# Tuning a nanobody against Cas5, one side chain at a time

The starting design is a nanobody (VHH) modelled against Cas5, a type I-B CRISPR-associated protein from Methanococcus. Numbering runs sequentially along each chain shown, with no antibody scheme applied.

Target sequence: MKSVVFSAKSEYGRFRKPYTTTSALTFLCIHPVAAKGLIGSLMGIDKSDLYEETKDLKIGIEVLGEINKDLQSVKLLSLKNGMFHFPSNIEFLRCPHYRFYVTWNENKLNELNDKLNVGEWEFTPYLGVSESIAKINHEGMSEVLKVNKADFVNTIIPTKNILPKINLNIKMYSDKIPVKNNSNREYIEYEKIVFAEKNPLYGEISSDDIYQVGGKNVYFF

Starting nanobody: QVQLQESGGGLVQPGGSLRLSCAASGRTFGILQMSWFRQAPGKEREFVATAAWDRDDTFYADSVQGRFTVSRDNAKNTVYLQMNSLKPEDTAVYYCAIALEGRDGELETYWGQGTQVTVSS

Predicted complex (target, then binder):
């Protein structure tokens, strides 16, 4: 079994939390549902087909950048469509940077690898809902090897699957993120995840969903 | 702010038992795990045991596996370390540590002041 590996970064990213009324908040990092959306953009998959075409896609997410939130006051203005001024406080992630580990059916995985190698996208890629275009970097294809025991993971991982080793010199983060949607693009499953800032997360790992990909320990959602 | 209060240390003969307690007070919402570490004189602080806060998962250092048991009481925000078959090599200051969710999702780690355990004839 193989995985395609690529990275993405942008000046800003925003992964909008539903249910916010007074401030537009962001998840701390890209979540699996948004990552599938990004891959769909690279592949030219219409959003109406995205759910069915990505059902067998699995994703590992490595956070390469620091977590920096930026709160901006933004006025929404449209001269063409008659939209009114609406001041909003909008939370953005500054300089988000991720590595993705993708498994998929063989045909789709090979097509993704080919598109990444050529560097031409069907739709413009973004990290969530932002105006900053994502820079995509192809890193290649690697074997996926099952790991019987690991004492660190390079990707975000559910808190239920790790007892992190406490280290005062390394920042760790936790967030409750969507991991599954339905065909109407509604988030139907959330997971509390944990990761270390710019470092592997060390700890006691209790999951069958850890694999080695190119020397990295990856949890696949 | 979180405050950790360790207790239960003391002097014990080889082969004996002690039970350590660590109670968390103050801001205790969002606890993910509570852990025990120890530091012998002239040595670096080392991991002993961890208990997950929201499930029954535990993990032990090899040197204490089968002799020490970590447990918790969520209602009292307290973790325990039952230490059996104590050896002179277990002599150390034992520290409690807690990891909990802080503001904006950054995890915060707090340490207790430590409690002395001495295993000696």
């Amino acid at each position: 079994m193989k995985s395609v590996v690529f990275s993405a970064k942008s000046e800003y990213g925003r992964f909008r939390k539903p249910y916010t009324t007074t401030s537009a908040l962001t998840f701390l990092c890209i979540h699996p549902v948004a990552a599938k959306g990004l891959i769909g953009s690279l592949m030219g998959i219409d959003k109406s087909d995205l759910y069915e075409e990505t059902k067998d896609l699995k994703i590992g997410i490595e956070v390469l950048g620091e977590i920096n939130k930026d709160l901006q006051s933004v006025k929404l203005l449209s001269l063409k469509n008659g939209m009114f001024h609406f001041p909003s406080n909008i939370e953005f992630l500054r300089c988000p940077h991720y590595r993705f580990y993708v498994t998929w059916n063989e045909n789709k995985l090979n097509e993704l690898n080919d598109k990444l190698n050529v560097g031409e996208w069907e739709f413009t890629p973004y990290l969530g809902v932002s105006e900053s275009i994502a820079k995509i970097n192809h890193e290649g294809m690697s074997e996926v090897l099952k790991v019987n025991k690991a004492d660190f993971v390079n990707t975000i991982i559910p808190t239920k699957n790790i007892l992190p080793k406490i280290n005062l010199n390394i920042k760790m983060y936790s967030d409750k993120i969507p991991v599954k949607n339905n065909s109407n693009r509604e988030y139907i499953e959330y997971e509390k995840i944990v990761f270390a800032e710019k470092n592997p997360l060390y700890g006691e790992i209790s999951s069958d969903d850890i694999y080695q990909v190119g020397g990295k320990n990856v949890y696949f959602f | 702010q979180v405050q950790l209060q360790e207790s239960g240390g003391g002097l014990v003969q080889p082969g004996g038992s002690l039970r350590l307690s660590c109670a968390a007070s103050g801001r205790t919402f969002g606890i993910l795990q509570m852990s025990w570490f120890r530091q012998a004189p002239g040595k670096e602080r080392e991991f002993v045991a961890t208990a997950a806060w929201d499930r029954d998962d535990t993990f032990y250092a090899d040197s204490v596996q089968g002799r020490f048991t970590v447990s918790r009481d969520n209602a009292k925000n307290t973790v325990y370390l039952q230490m059996n078959s104590l050896k002179p090599e277990d002599t150390a200051v034992y520290y409690c540590a807690i990891a909990l969710e802080g503001r904006d999702g950054e995890l915060e780690t707090y340490w207790g002041q430590g409690t002395q355990v001495t295993v000696s004839s």

The nanobody sits mainly along the target's stretch from T159 to S174. CDR2 covers one end, around K160 and L163, while CDR3 runs beside the strand from M172 to S174. In between, Q33 of CDR1 hydrogen bonds to the backbone of the target's P164, and framework residues F37 and W111 meet its I166 and L168.

All structures and outcomes here come from computational predictions assessed at the interface, and none is measured. Each variant is compared with the template, meaning the best design up to that point.

## The CDR3 strand and the CDR2 face

The first edit is L107→Q in CDR3. The leucine rests against the target's M172 and Y173, and its backbone hydrogen bonds to that of M172. The modelled interface is about as good as before, so the template stays. Glutamine keeps the bond and the M172 contact but loses Y173, while the nanobody's Q33 picks up contacts with L163, P164 and I166. The backbone pairing may matter more here than the side chain does.

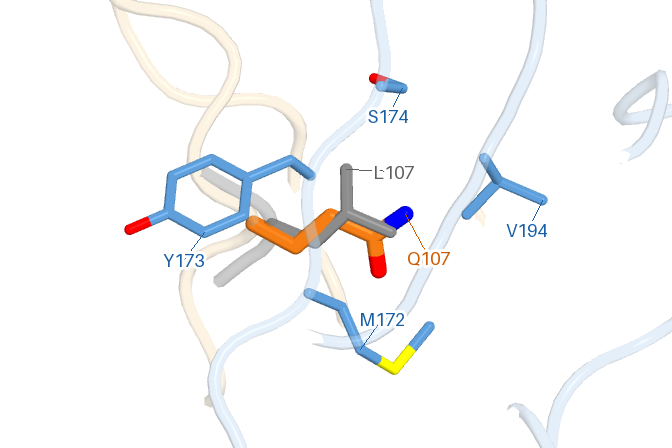
L107→Q beside target residues M172, Y173 and S174, with the old side chain in gray, the new one in orange and the target in blue. Each close-up shows one of several predicted models, with close polar atoms joined by dashes; the text counts only contacts that most of the models share.

In CDR2, R55 lies against the target's K160 and hydrogen bonds to the backbone of T159, K160 and I162. R55→E is expected to reduce affinity sharply, and the edit is dropped. The prediction no longer settles on a reliable binding arrangement. Arginine can donate hydrogen bonds to backbone carbonyls, whereas glutamate's carboxylate would probably be repelled by them.

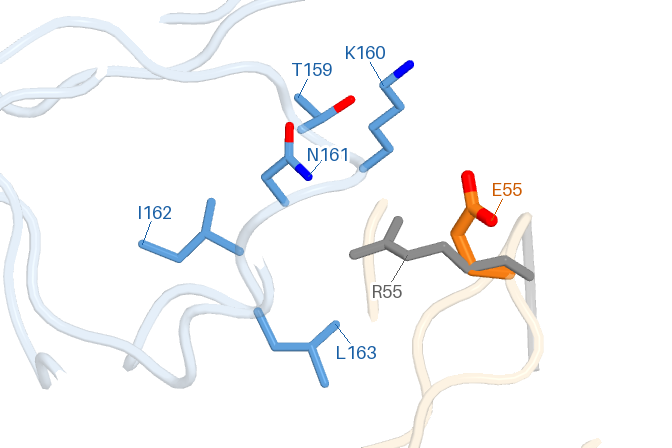
R55→E, overlaid on the template's pose, near target residues T159 to L163.

E106→Q removes the charge from a CDR3 side chain that leans on the target's K171 and Y173. Predicted binding is essentially unchanged, and E106 stays. Glutamine touches the same residues, which suggests that the negative charge contributes little, despite the neighboring lysine.

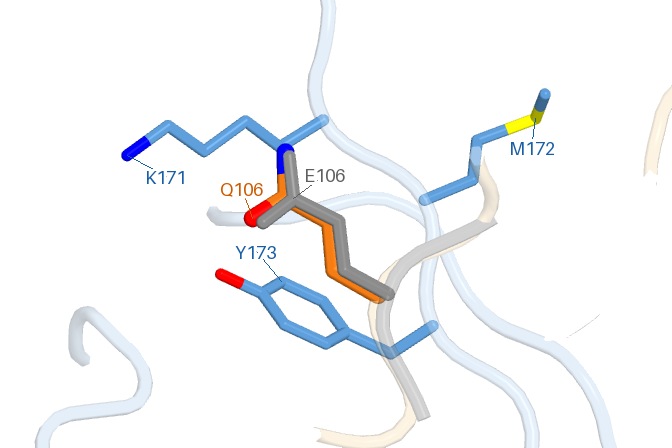
E106→Q with target residues K171, M172 and Y173.

T50→A trims a CDR2 residue in contact with the target's L163. The modelled interface holds level, leaving the template as it is. Alanine still reaches L163, and the nanobody's Q33 and F59 now touch it too, with Q33 also meeting P164. Threonine's hydroxyl appears dispensable beside this nonpolar side chain.

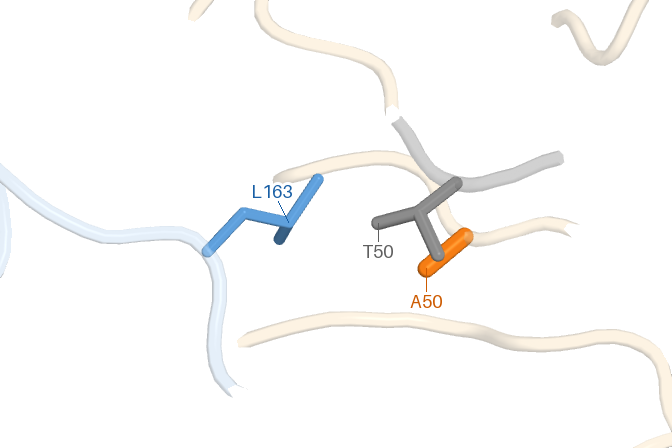
T50→A next to the target's L163.

R55→K keeps a positive charge where arginine bonds to the backbone of the target's T159, K160 and I162. The modelled interface deteriorates severely, and arginine is retained. As with glutamate, the nanobody cannot be placed with confidence. Charge alone is evidently insufficient: the site probably needs arginine's flat guanidinium group, whose spread of donors can bridge carbonyls in a way that lysine's single amino group cannot easily copy.

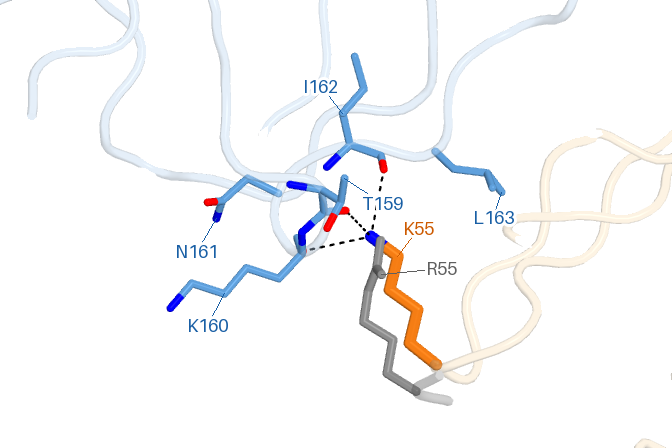
R55→K near target residues T159 to L163.

Further along CDR2, F59 touches the target's E204. F59→M is expected to enhance affinity, and this variant becomes the template. Methionine keeps E204 and adds L163, K165 and G203, while the nanobody's Q33 also gains L163. A flexible, nonpolar chain can likely follow the surface between these two target segments more closely than a rigid ring.

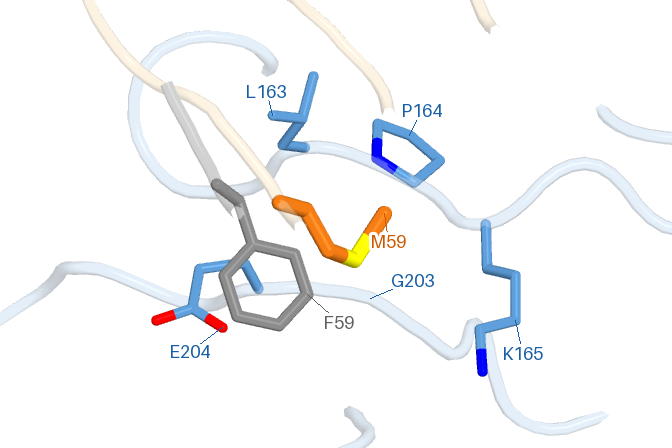
F59→M among target residues L163, K165, G203 and E204.

## Around K192 and the I166 loop

In the new template, E101 of CDR3 forms a salt bridge with the target's K192, and both touches and hydrogen bonds to S174. With E101→L, predicted affinity falls steeply, so the glutamate stays. Leucine still meets S174 but can make neither polar interaction. The likely cost is leaving a charged lysine with a greasy neighbor in place of its partner.

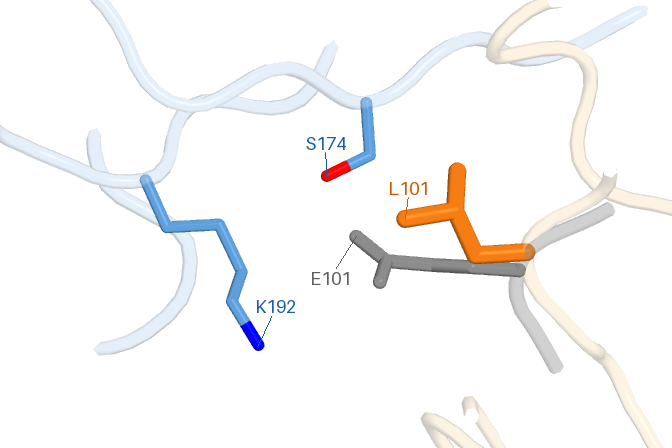
E101→L with target residues S174 and K192.

T109→K lengthens a CDR3 side chain that now contacts just the target's I166. The modelled interface improves, and the edit joins F59→M in the template. Lysine lies along I166, N167 and L168 and hydrogen bonds to the backbone of N167 and I170. The nanobody's A99 also gains I166, while E101 lets go of S174. Fuller coverage of this loop may help, though these shifts do not reveal which contact matters. They do suggest that K192 is the more important partner for E101.

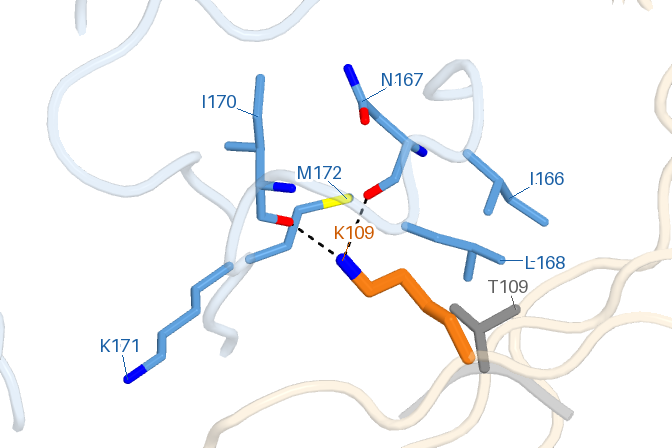
T109→K beside the target loop containing I166, N167, L168 and I170.

S35, in CDR1, only grazes the target's I166. The edit S35→D is expected to reduce affinity and is not kept. Aspartate makes fuller contact with I166, but the framework's F37 loses that residue and F47 loses K165. Pressing a charge against a hydrophobic side chain is probably costly, and it seems to unsettle the aromatic contacts nearby.

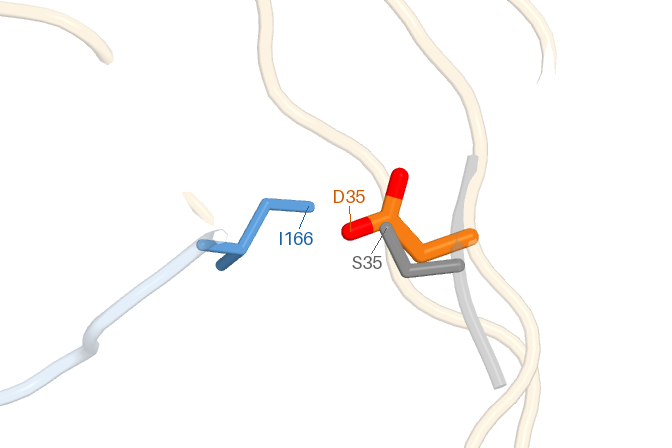
S35→D next to the target's I166.

## CDR3 at the margins

G102→N adds a side chain at a CDR3 position with no consistent target contact. Here the modelled interface deteriorates, and the template keeps its glycine. Asparagine finds no steady partner either, while the nanobody's F47 slips from K165 and its E106 from K171. Glycine may permit a loop shape that positions the rest of the binder, which would make the effect indirect.

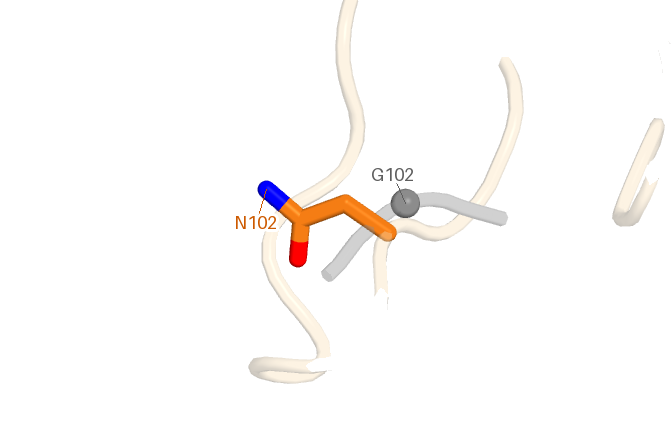
G102→N, with no target residue close enough to be drawn.

At the base of CDR3, I98 makes only glancing contact with the target's I166. Predicted binding weakens with I98→F, and the edit is set aside. The larger ring has no lasting contact with the target. It might disturb the nanobody's own packing, but the contacts offer little explanation.

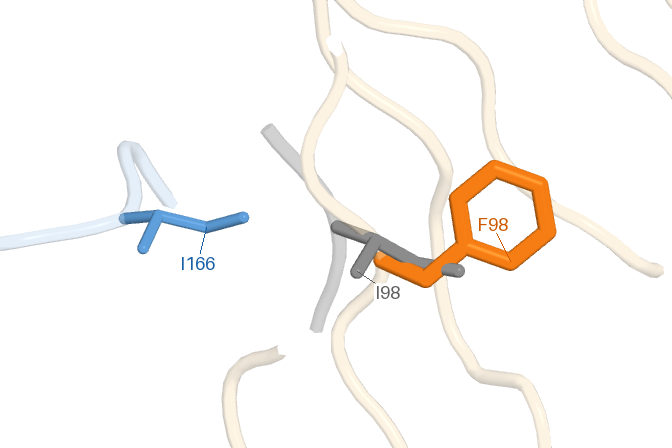
I98→F near the target's I166.

## Beside T159 and along the loop

A52 in CDR2 just brushes the target's L163. A52→L brings a large drop in expected affinity, so alanine remains. No dependable bound pose emerges for this variant. There may simply be too little room for leucine so close to where the nanobody's R55 meets the target backbone.

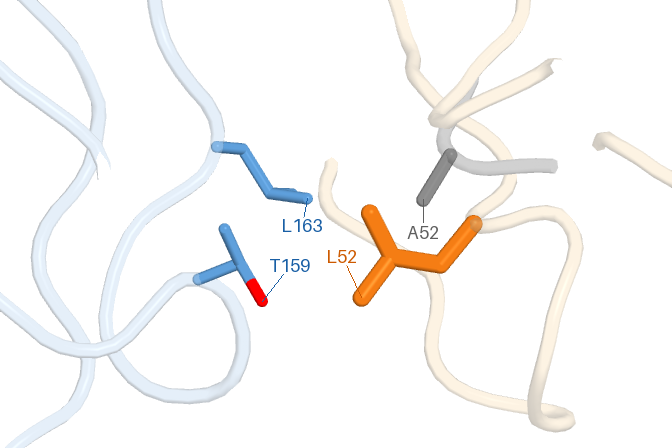
A52→L with target residues T159 and L163.

L32→F enlarges a CDR1 residue that lightly touches the target's K192. The modelled interface improves, and the template takes up the edit alongside F59→M and T109→K. Phenylalanine settles against T159, P164 and V194. Its ring plausibly fills a largely nonpolar patch that leucine leaves uncovered.

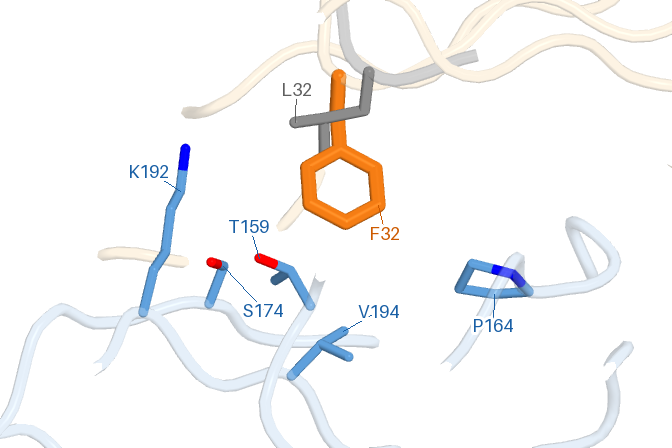
L32→F among target residues T159, P164, K192 and V194.

K109→I revisits the lysine that touches the target's I166 and L168 and hydrogen bonds to the backbone of N167 and I170. Expected affinity hardly moves, and the template keeps K109. Isoleucine contacts only I166, so the lysine's hydrogen bonds are apparently not essential in this template. A better hydrophobic fit might compensate, but the contacts do not explain why isoleucine matches lysine when threonine, also confined to I166, fell short.

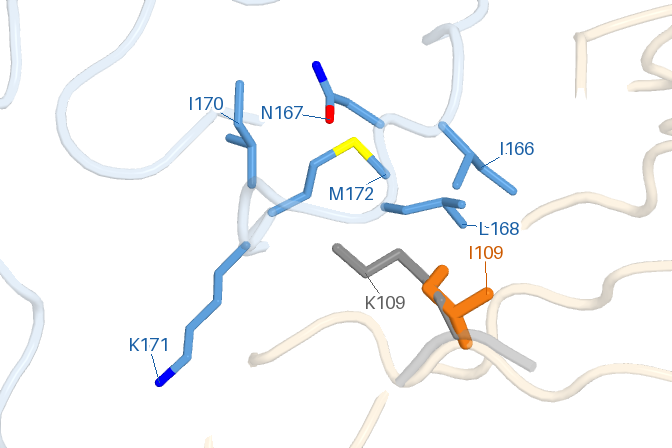
K109→I beside target residues I166, N167, L168 and I170.

## The resulting complex

The best design overall carries L32→F/F59→M/T109→K. Its interface is predicted with confidence and is far better than the modelled starting one.

Final nanobody: QVQLQESGGGLVQPGGSLRLSCAASGRTFGIFQMSWFRQAPGKEREFVATAAWDRDDTMYADSVQGRFTVSRDNAKNTVYLQMNSLKPEDTAVYYCAIALEGRDGELEKYWGQGTQVTVSS

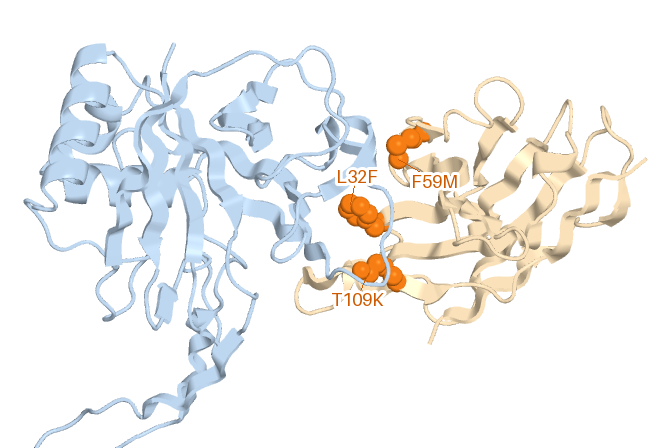
The whole final complex, with the target in pale blue, the nanobody in pale orange and the side chains that differ from the start as orange spheres.

## What this surface asks of a binder

The predictions favor two polar anchors on the binder: arginine at 55, bonding to the target backbone around T159 and I162, and glutamate at 101, paired with the target's K192. Even lysine is a poor substitute at 55, as is leucine at 101.

Around these anchors, they favor well-fitted nonpolar contact. An aromatic ring at binder position 32 covers the target's T159, P164 and V194, and flexible methionine at 59 spans L163, K165, G203 and E204. At 109, lysine is preferred to threonine beside the I166 loop, and isoleucine does about as well as lysine.

The binder's G105 and L107 pair with the target strand through their backbones, and glutamine is tolerated at 106 or 107, as is alanine at 50. The changes to avoid are a negative charge at 35, extra bulk at 52 or 98, and swapping glycine 102 for asparagine. A lightly engaged position is not necessarily spare room: of the enlargements tried at such sites, only the ring at 32 is predicted to help.